# Side-chain swaps in a minibinder for a Rhodoferax protein

The target is a PEP-CTERM protein-sorting domain-containing protein from Rhodoferax, possibly a single domain of it.

Target sequence: MRLLTKLLATSAIAFAGMAQATVVTFEDLHGQSALASNYAGLTWGNGWTYYDWAQSSYNASSGNVRIYNYNPAKDFFKFSSDVVFDGAFFAGFDGATFQLYNNGQLVHTSSTLGLSSTPTFLSSGYGGLIDEVRLLANNGQFVMDDVTYHSVAVARDVANAVPEPSSLALMGLGLVGLMAVRRRVKT

Starting binder sequence: EDLSEEELIALVKLKAEKLFGEEIDDVTLVQVEREDDRYQVTFYTEVDGDKRYRPMAVDKSELEEL

Computed backbone of the complex, before any changes:
């Protein structure tokens, strides 16, 4: 019993150490065209367009390929399951802000990044689970690259291995109370 | 040197119409950079009074495909 409990705890720690970010670099794309609506397993709004040519105000943060969207009503992307969204790099003019949604509810708004010709990472600033990112940007005067997130399958496994604080406190208080009472009675 | 502004606008319009599958009217260039036979532009069109900006690179050789 006690050896099995120690092994389970060790296994949970190993799973937590395996979490890695997924980075969408667009670097398998060539030329200039509409982004496929299911690219990289995400769902992209209409108007996302990739291109691979140098343009000094709109530098890519990785390789040559980056994307933009000229349609502010459609500058979103969705995940097939819940994820932790880390952020993306931007270059261009004015500013960019993320609005993060889960099940149709706005759960977080990022800070606003002032854009320049130098690709700069905008962090989401949110460690919770989301399924949709909506971008607030100046009507296509930006490029985005290196969209970064963590898969929920790994994050959910870690969360399930670590009980919520209230559940831990209740179970811990119960176990400690029983152990303390028995030990004091014996001594 | 290779293309006039009017020629570049015409090329940008034709490529954008093919790329987005819609008729593009009143292209306005707001940024133009040239690299040999390639032009890197930003242009806008107006949709219901809103400007829609589109970065685009066009290449003279792409006219032969159109």

Every structure and binding effect described here is predicted by computation, not measured.

1. What does F20M/Q40K do to the starting binder, the first parent sequence? Its helical Phe20 rests against target Tyr70, while Gln40, in the second strand, touches target Gln55 and hydrogen-bonds to the Ala54 backbone. The pair is expected to hurt. No reliable complex emerges, and either the lost ring or the lost amide could be responsible.

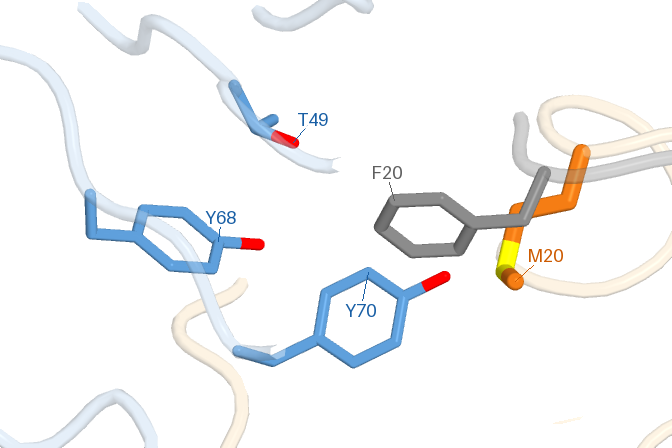
F20M overlaid on the parent's pose near target Thr49, Tyr68 and Tyr70, with the old side chain gray, the new one orange and target residues blue. The close-ups each come from a single predicted structure, whose polar contacts are dashed; the description keeps to bonds found in a majority of the models.

2. How does L19V fare, given that the binder's helical Leu19 lies against target Gln32 and Ser33? Little change is expected, and the parent sequence stays. Valine reaches the same partners, suggesting that a smaller hydrophobe suffices, although binder Tyr53 loses touch with target Gly140.

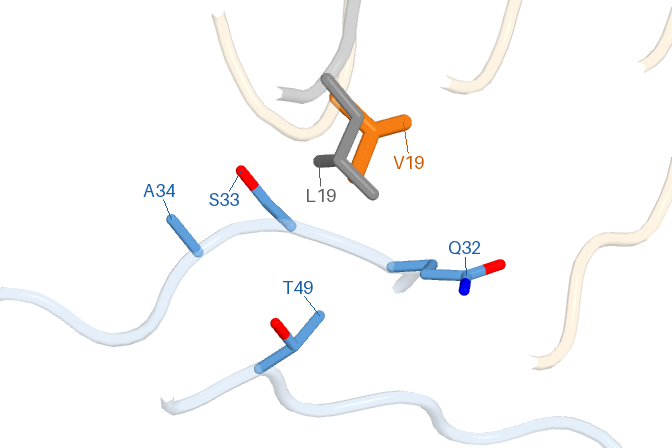
L19V beside target Gln32, Ser33, Ala34 and Thr49.

3. What follows from Q40N/A57L? Binder Gln40 meets target Ala54 and Gln55, and Ala57, in the third strand, touches target Trp53. This variant is expected to help greatly and becomes the parent sequence. Asn40 keeps the bond to the Ala54 backbone and adds one to Trp53, which Leu57 also contacts. The shorter amide may fit this loop better, but neither swap is tested alone.

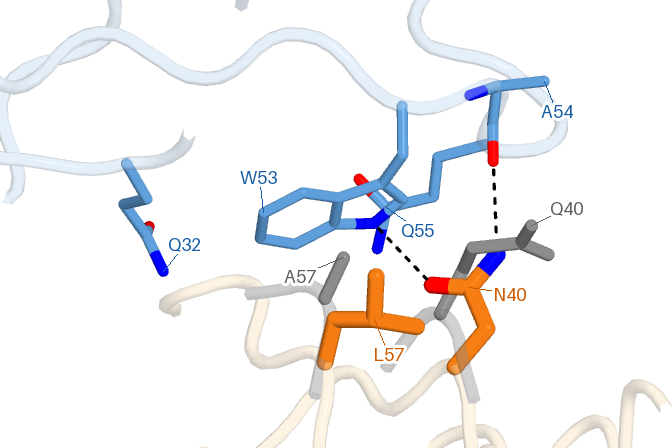
Q40N/A57L with target Gln32, Trp53, Ala54 and Gln55.

4. What happens with E22F/M56Y, where the binder's loop residue Glu22 grazes target Tyr70 and its Met56 brushes target Gln32 and Trp53? The swaps are expected to hurt badly. The binder finds no dependable placement, perhaps because one or both rings lack room.

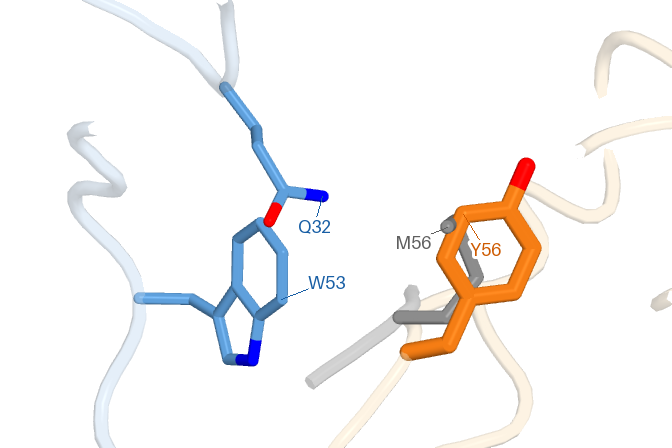
M56Y overlaid on the parent's pose near target Gln32 and Trp53.

5. What is the effect of E33R/R54F? Binder Glu33, in the first strand, lies just within reach of target Ser56, and Arg54, in the third, leans on target Tyr68 and Tyr70. Predicted binding is hurt severely, and the pose becomes uncertain. The charge reversal could be the cause, as could replacing an arginine well suited to lying along aromatic rings.

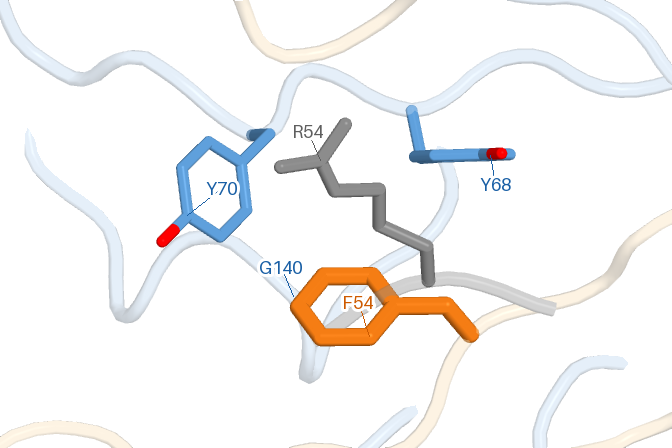
R54F near target Tyr68, Tyr70 and Gly140.

6. How does L19M/R54L compare, altering the binder's contacts with target Gln32 and Ser33 and with Tyr68 and Tyr70? It is expected to hurt a great deal. Both new residues keep those partners and extra contacts appear elsewhere, so the contacts do not explain the loss. Arginine's charge may matter.

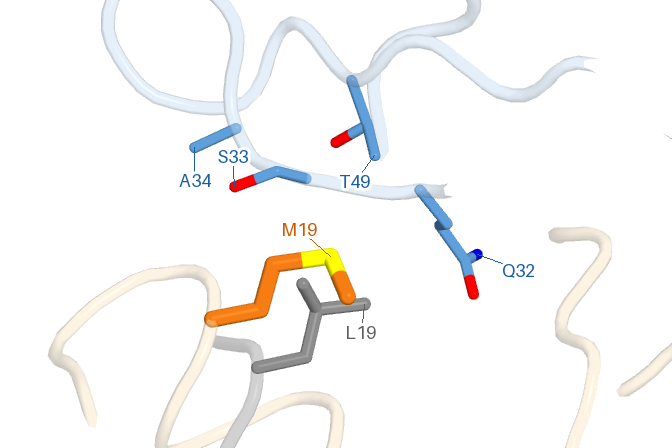
L19M beside target Gln32, Ser33, Ala34 and Thr49.

7. What comes of L19S/K51Q? Binder Leu19 covers target Gln32 and Ser33, and the backbone of Lys51, in the third strand, bonds to target Asn139. Together they are expected to hurt heavily, leaving no trustworthy pose. Serine gives up the hydrophobic surface that valine retained, though the lost lysine charge could also contribute.

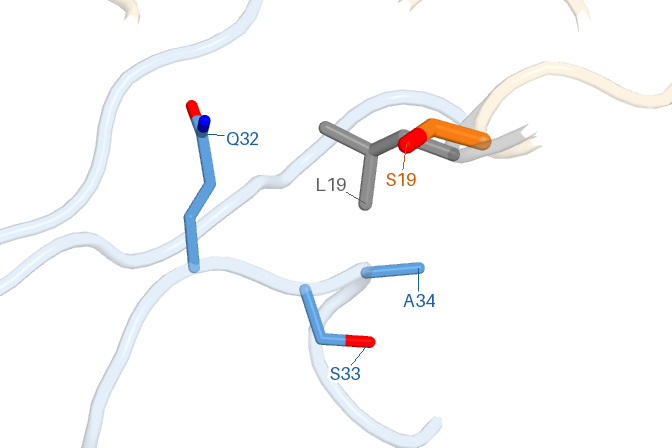
L19S overlaid on the parent's pose near target Gln32, Ser33 and Ala34.

8. Binder Phe20 and Arg52 both press on target Tyr70, so what does F20I/R52Y do? Expect it to hurt considerably. The complex cannot be placed with confidence, possibly because reshaping both residues disturbs their fit around the target's ring.

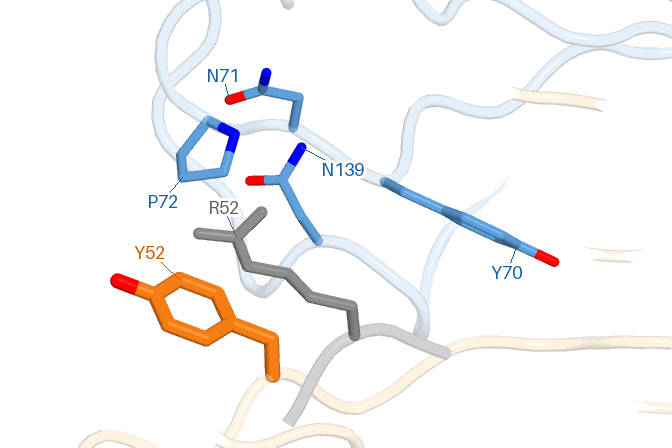
R52Y near target Tyr70, Asn71, Pro72 and Asn139.

9. What about E22F/R54Y, replacing binder Glu22 at the fringe of target Tyr70 and Arg54 against target Tyr68 and Tyr70? This too is expected to hurt greatly, with no settled pose. Rings may suit this patch less than the charged residues do, although each position has only been changed alongside another.

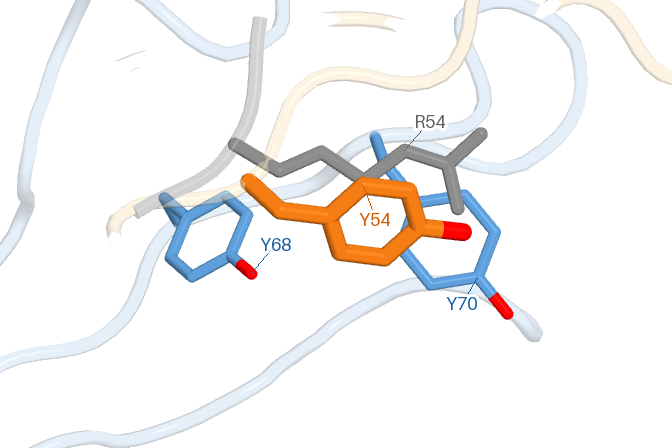
R54Y beside target Tyr68 and Tyr70.

10. Where does K51N/R52E lead, when binder Lys51 bonds through its backbone to target Asn139 and Arg52 lies on target Tyr70? The prediction is that it hurts sharply. No convincing arrangement is found, and turning two positive neighbors into a neutral and a negative one may upset the local electrostatics.

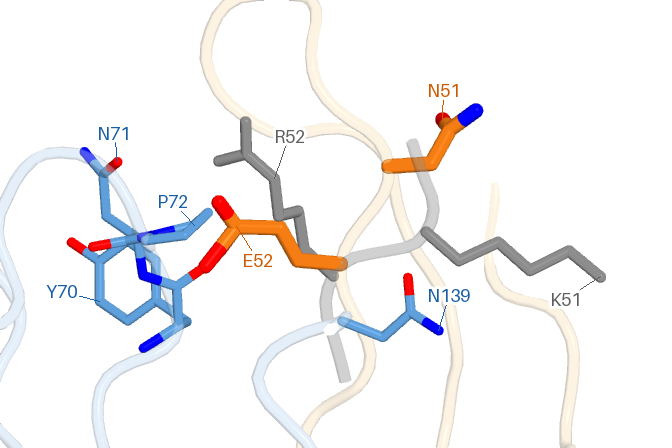
K51N/R52E near target Tyr70, Asn71, Pro72 and Asn139.

11. What does T42V do in the binder's second strand, where Thr42 hydrogen-bonds to target Gln55? This single swap is expected to hurt greatly. Valine only skims target Gln55 and Tyr58, and a new bond from binder Asn40 to Gln55 does not compensate. Since valine has nearly threonine's shape, the missing hydroxyl is the likely reason.

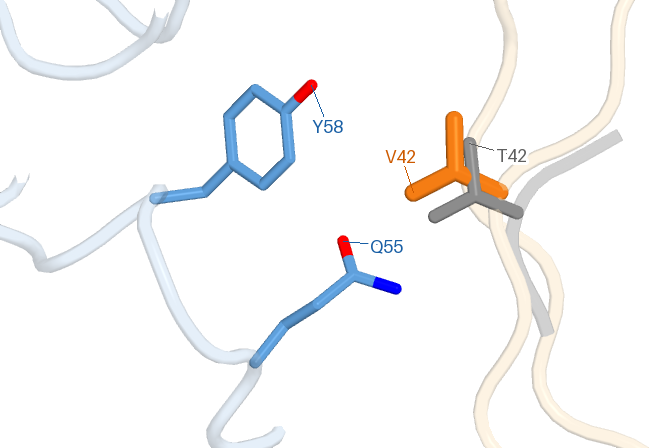
T42V beside target Gln55 and Tyr58.

12. How does L19F/K51Q turn out, changing binder Leu19 over target Gln32 and Ser33, and Lys51 at target Asn139? It is expected to hurt substantially. Phe19 makes no lasting target contact, and Gln51 merely grazes target Tyr70, Pro72 and Asn139. Binder Tyr53 also loses its backbone bond to Asn139. New bonds to target Ser56 apparently cannot offset these losses.

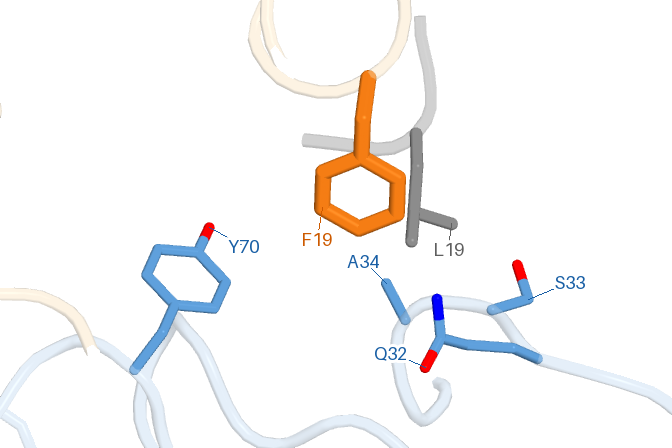
L19F with target Gln32, Ser33, Ala34 and Tyr70.

13. What results from D36G/M56L? The binder's loop residue Asp36 has no stable target contact, and Met56 only brushes target Gln32 and Trp53. The variant is expected to hurt markedly. Contacts at both positions are unchanged, and new bonds form to target Tyr70 and Asn71, leaving the loss unexplained. Glycine might loosen the binder's own turn.

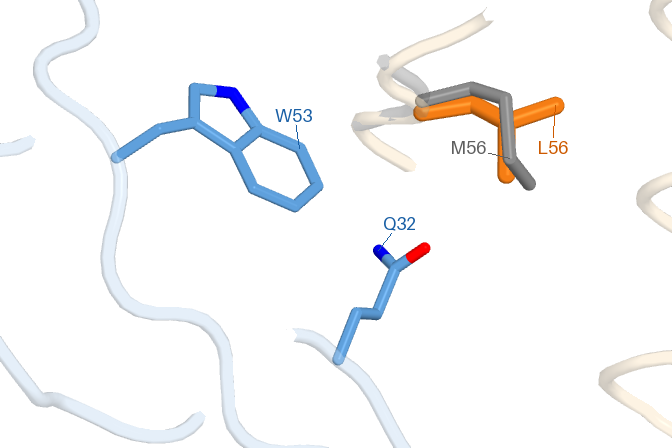
M56L beside target Gln32 and Trp53.

14. What does E22Q/P55F bring, with binder Glu22 grazing target Tyr70 and Pro55, in the third strand, resting on target Tyr51 and Tyr68? It is expected to make little difference and is not kept. Gln22 stays peripheral, while Phe55 adds packing against target Gln55 and Tyr58 and backbone bonds to Gln32 and Tyr68. Binder Tyr53 loses its backbone bond to target Asn139, which may cancel those gains.

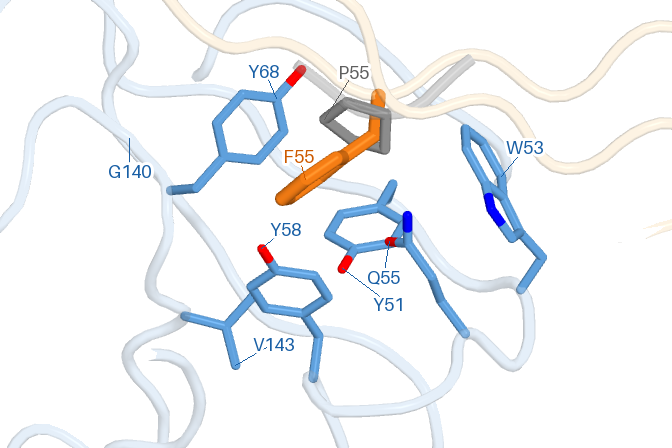
P55F among target Tyr51, Trp53, Gln55, Tyr58, Tyr68, Gly140 and Val143.

15. And P55H, replacing the same binder proline against target Tyr51 and Tyr68? Histidine is expected to help, and this variant becomes the parent sequence. It packs much as phenylalanine did and bonds through its backbone to target Tyr68, but also hydrogen-bonds to target Gln55 and the Gly140 backbone. A ring with polar nitrogens seems to suit this partly aromatic, partly polar pocket.

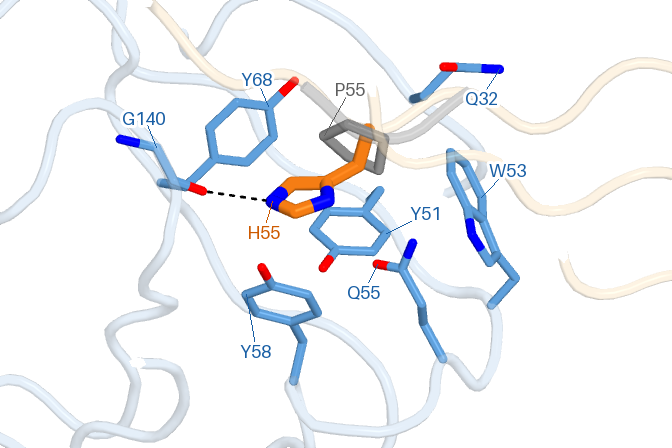
P55H among target Gln32, Tyr51, Trp53, Gln55, Tyr58, Tyr68 and Gly140.

16. What is the result of L19R/E33K? Binder Leu19 sits on target Gln32 and Ser33, and Glu33 now bonds to both the side chain and backbone of target Ser56. The pair is expected to hurt severely, and no credible pose remains. Lysine cannot accept hydrogen bonds as glutamate does, and arginine puts a charge where small hydrophobes fit, so either could be at fault.

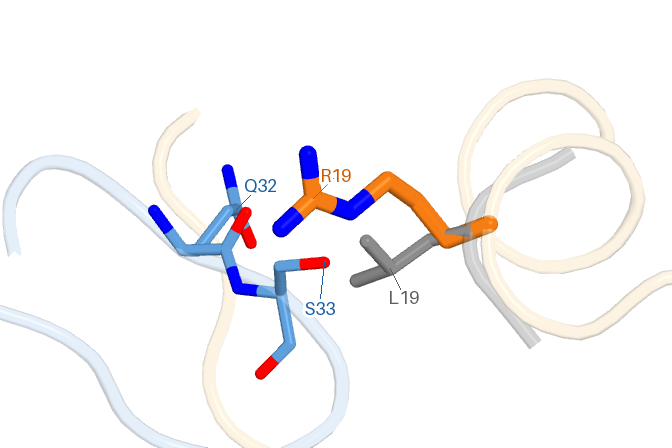
L19R overlaid on the parent's pose near target Gln32 and Ser33.

17. How does R52I/L57A do? Binder Arg52 lies on target Tyr70, while Leu57 touches target Trp53 and bonds through its backbone to target Gln32. These swaps are expected to help, giving a new parent sequence. Both positions keep their partners. Binder His55 gains contact with Trp53, although Asn40 loses its bonds to target Trp53 and Gln55. Isoleucine may cover Tyr70 more economically, or alanine may free space near Trp53, but their shares cannot be separated.

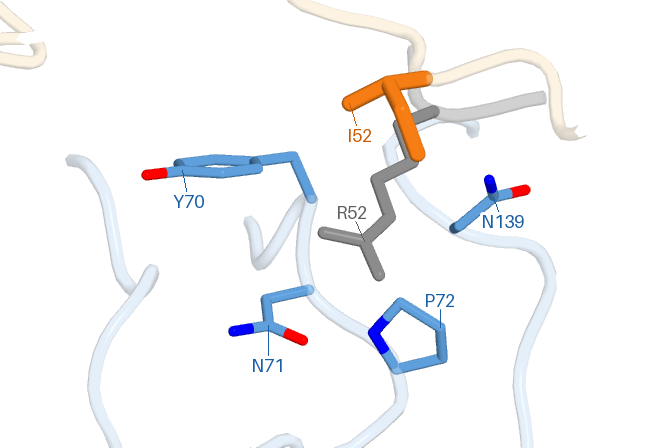
R52I near target Tyr70, Asn71, Pro72 and Asn139.

18. What does R38Y do in the binder's second strand, where Arg38 scarcely reaches target Trp53? It is expected to hurt and is not kept. Tyr38 does settle against Trp53, but binder His55 loses its contact there, which may make this a poor exchange.

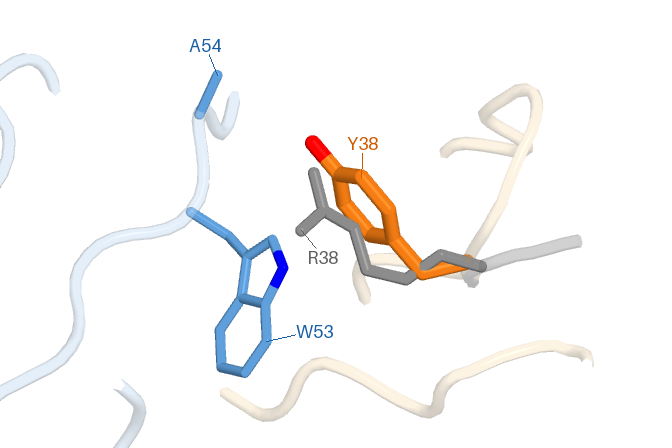
R38Y beside target Trp53 and Ala54.

The best design is variant 17, which carries Q40N/R52I/P55H and has its original Ala57 back. Its interface is modelled with confidence, and its predicted binding is far better than the starting binder's.

Final binder sequence: EDLSEEELIALVKLKAEKLFGEEIDDVTLVQVEREDDRYNVTFYTEVDGDKIYRHMAVDKSELEEL

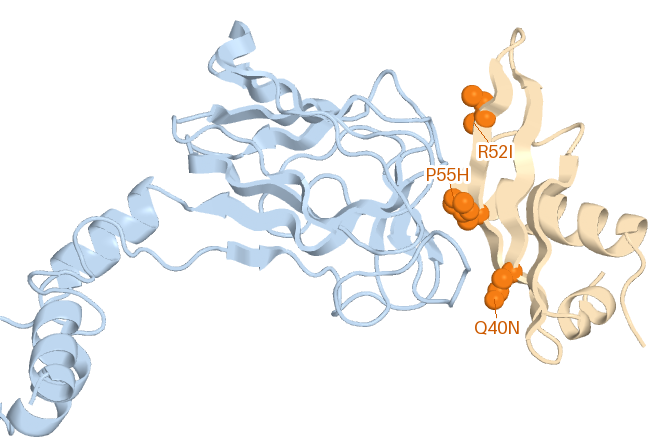
The final complex, with the target pale blue, the binder pale orange and side chains that differ from the start as orange spheres.

The predictions favor a binder that covers this target's aromatic residues while satisfying the polar groups between them. The clearest preferences are histidine at binder position 55, among target Tyr51, Trp53, Tyr58 and Tyr68 and bonded to Gln55 and Gly140, and threonine at 42, offering its hydroxyl to target Gln55. Binder position 19 takes leucine or valine against target Gln32 and Ser33.

With less certainty, since these positions changed only in pairs, the predictions favor binder Phe20, Ile52 and Arg54 around target Tyr70, Asn40 and Ala57 by target Trp53, Glu33 at target Ser56, and Lys51 at target Asn139. Binder Tyr53, never swapped, rests on target Gly140 and Gln141.

They argue against removing the hydroxyl at binder position 42 or placing tyrosine at 38. More tentatively, they disfavor positive charge at 33, polar or aromatic residues at 19, and aromatic rings at 22, 52, 54 and 56. Extra contacts alone do not ensure better predicted binding.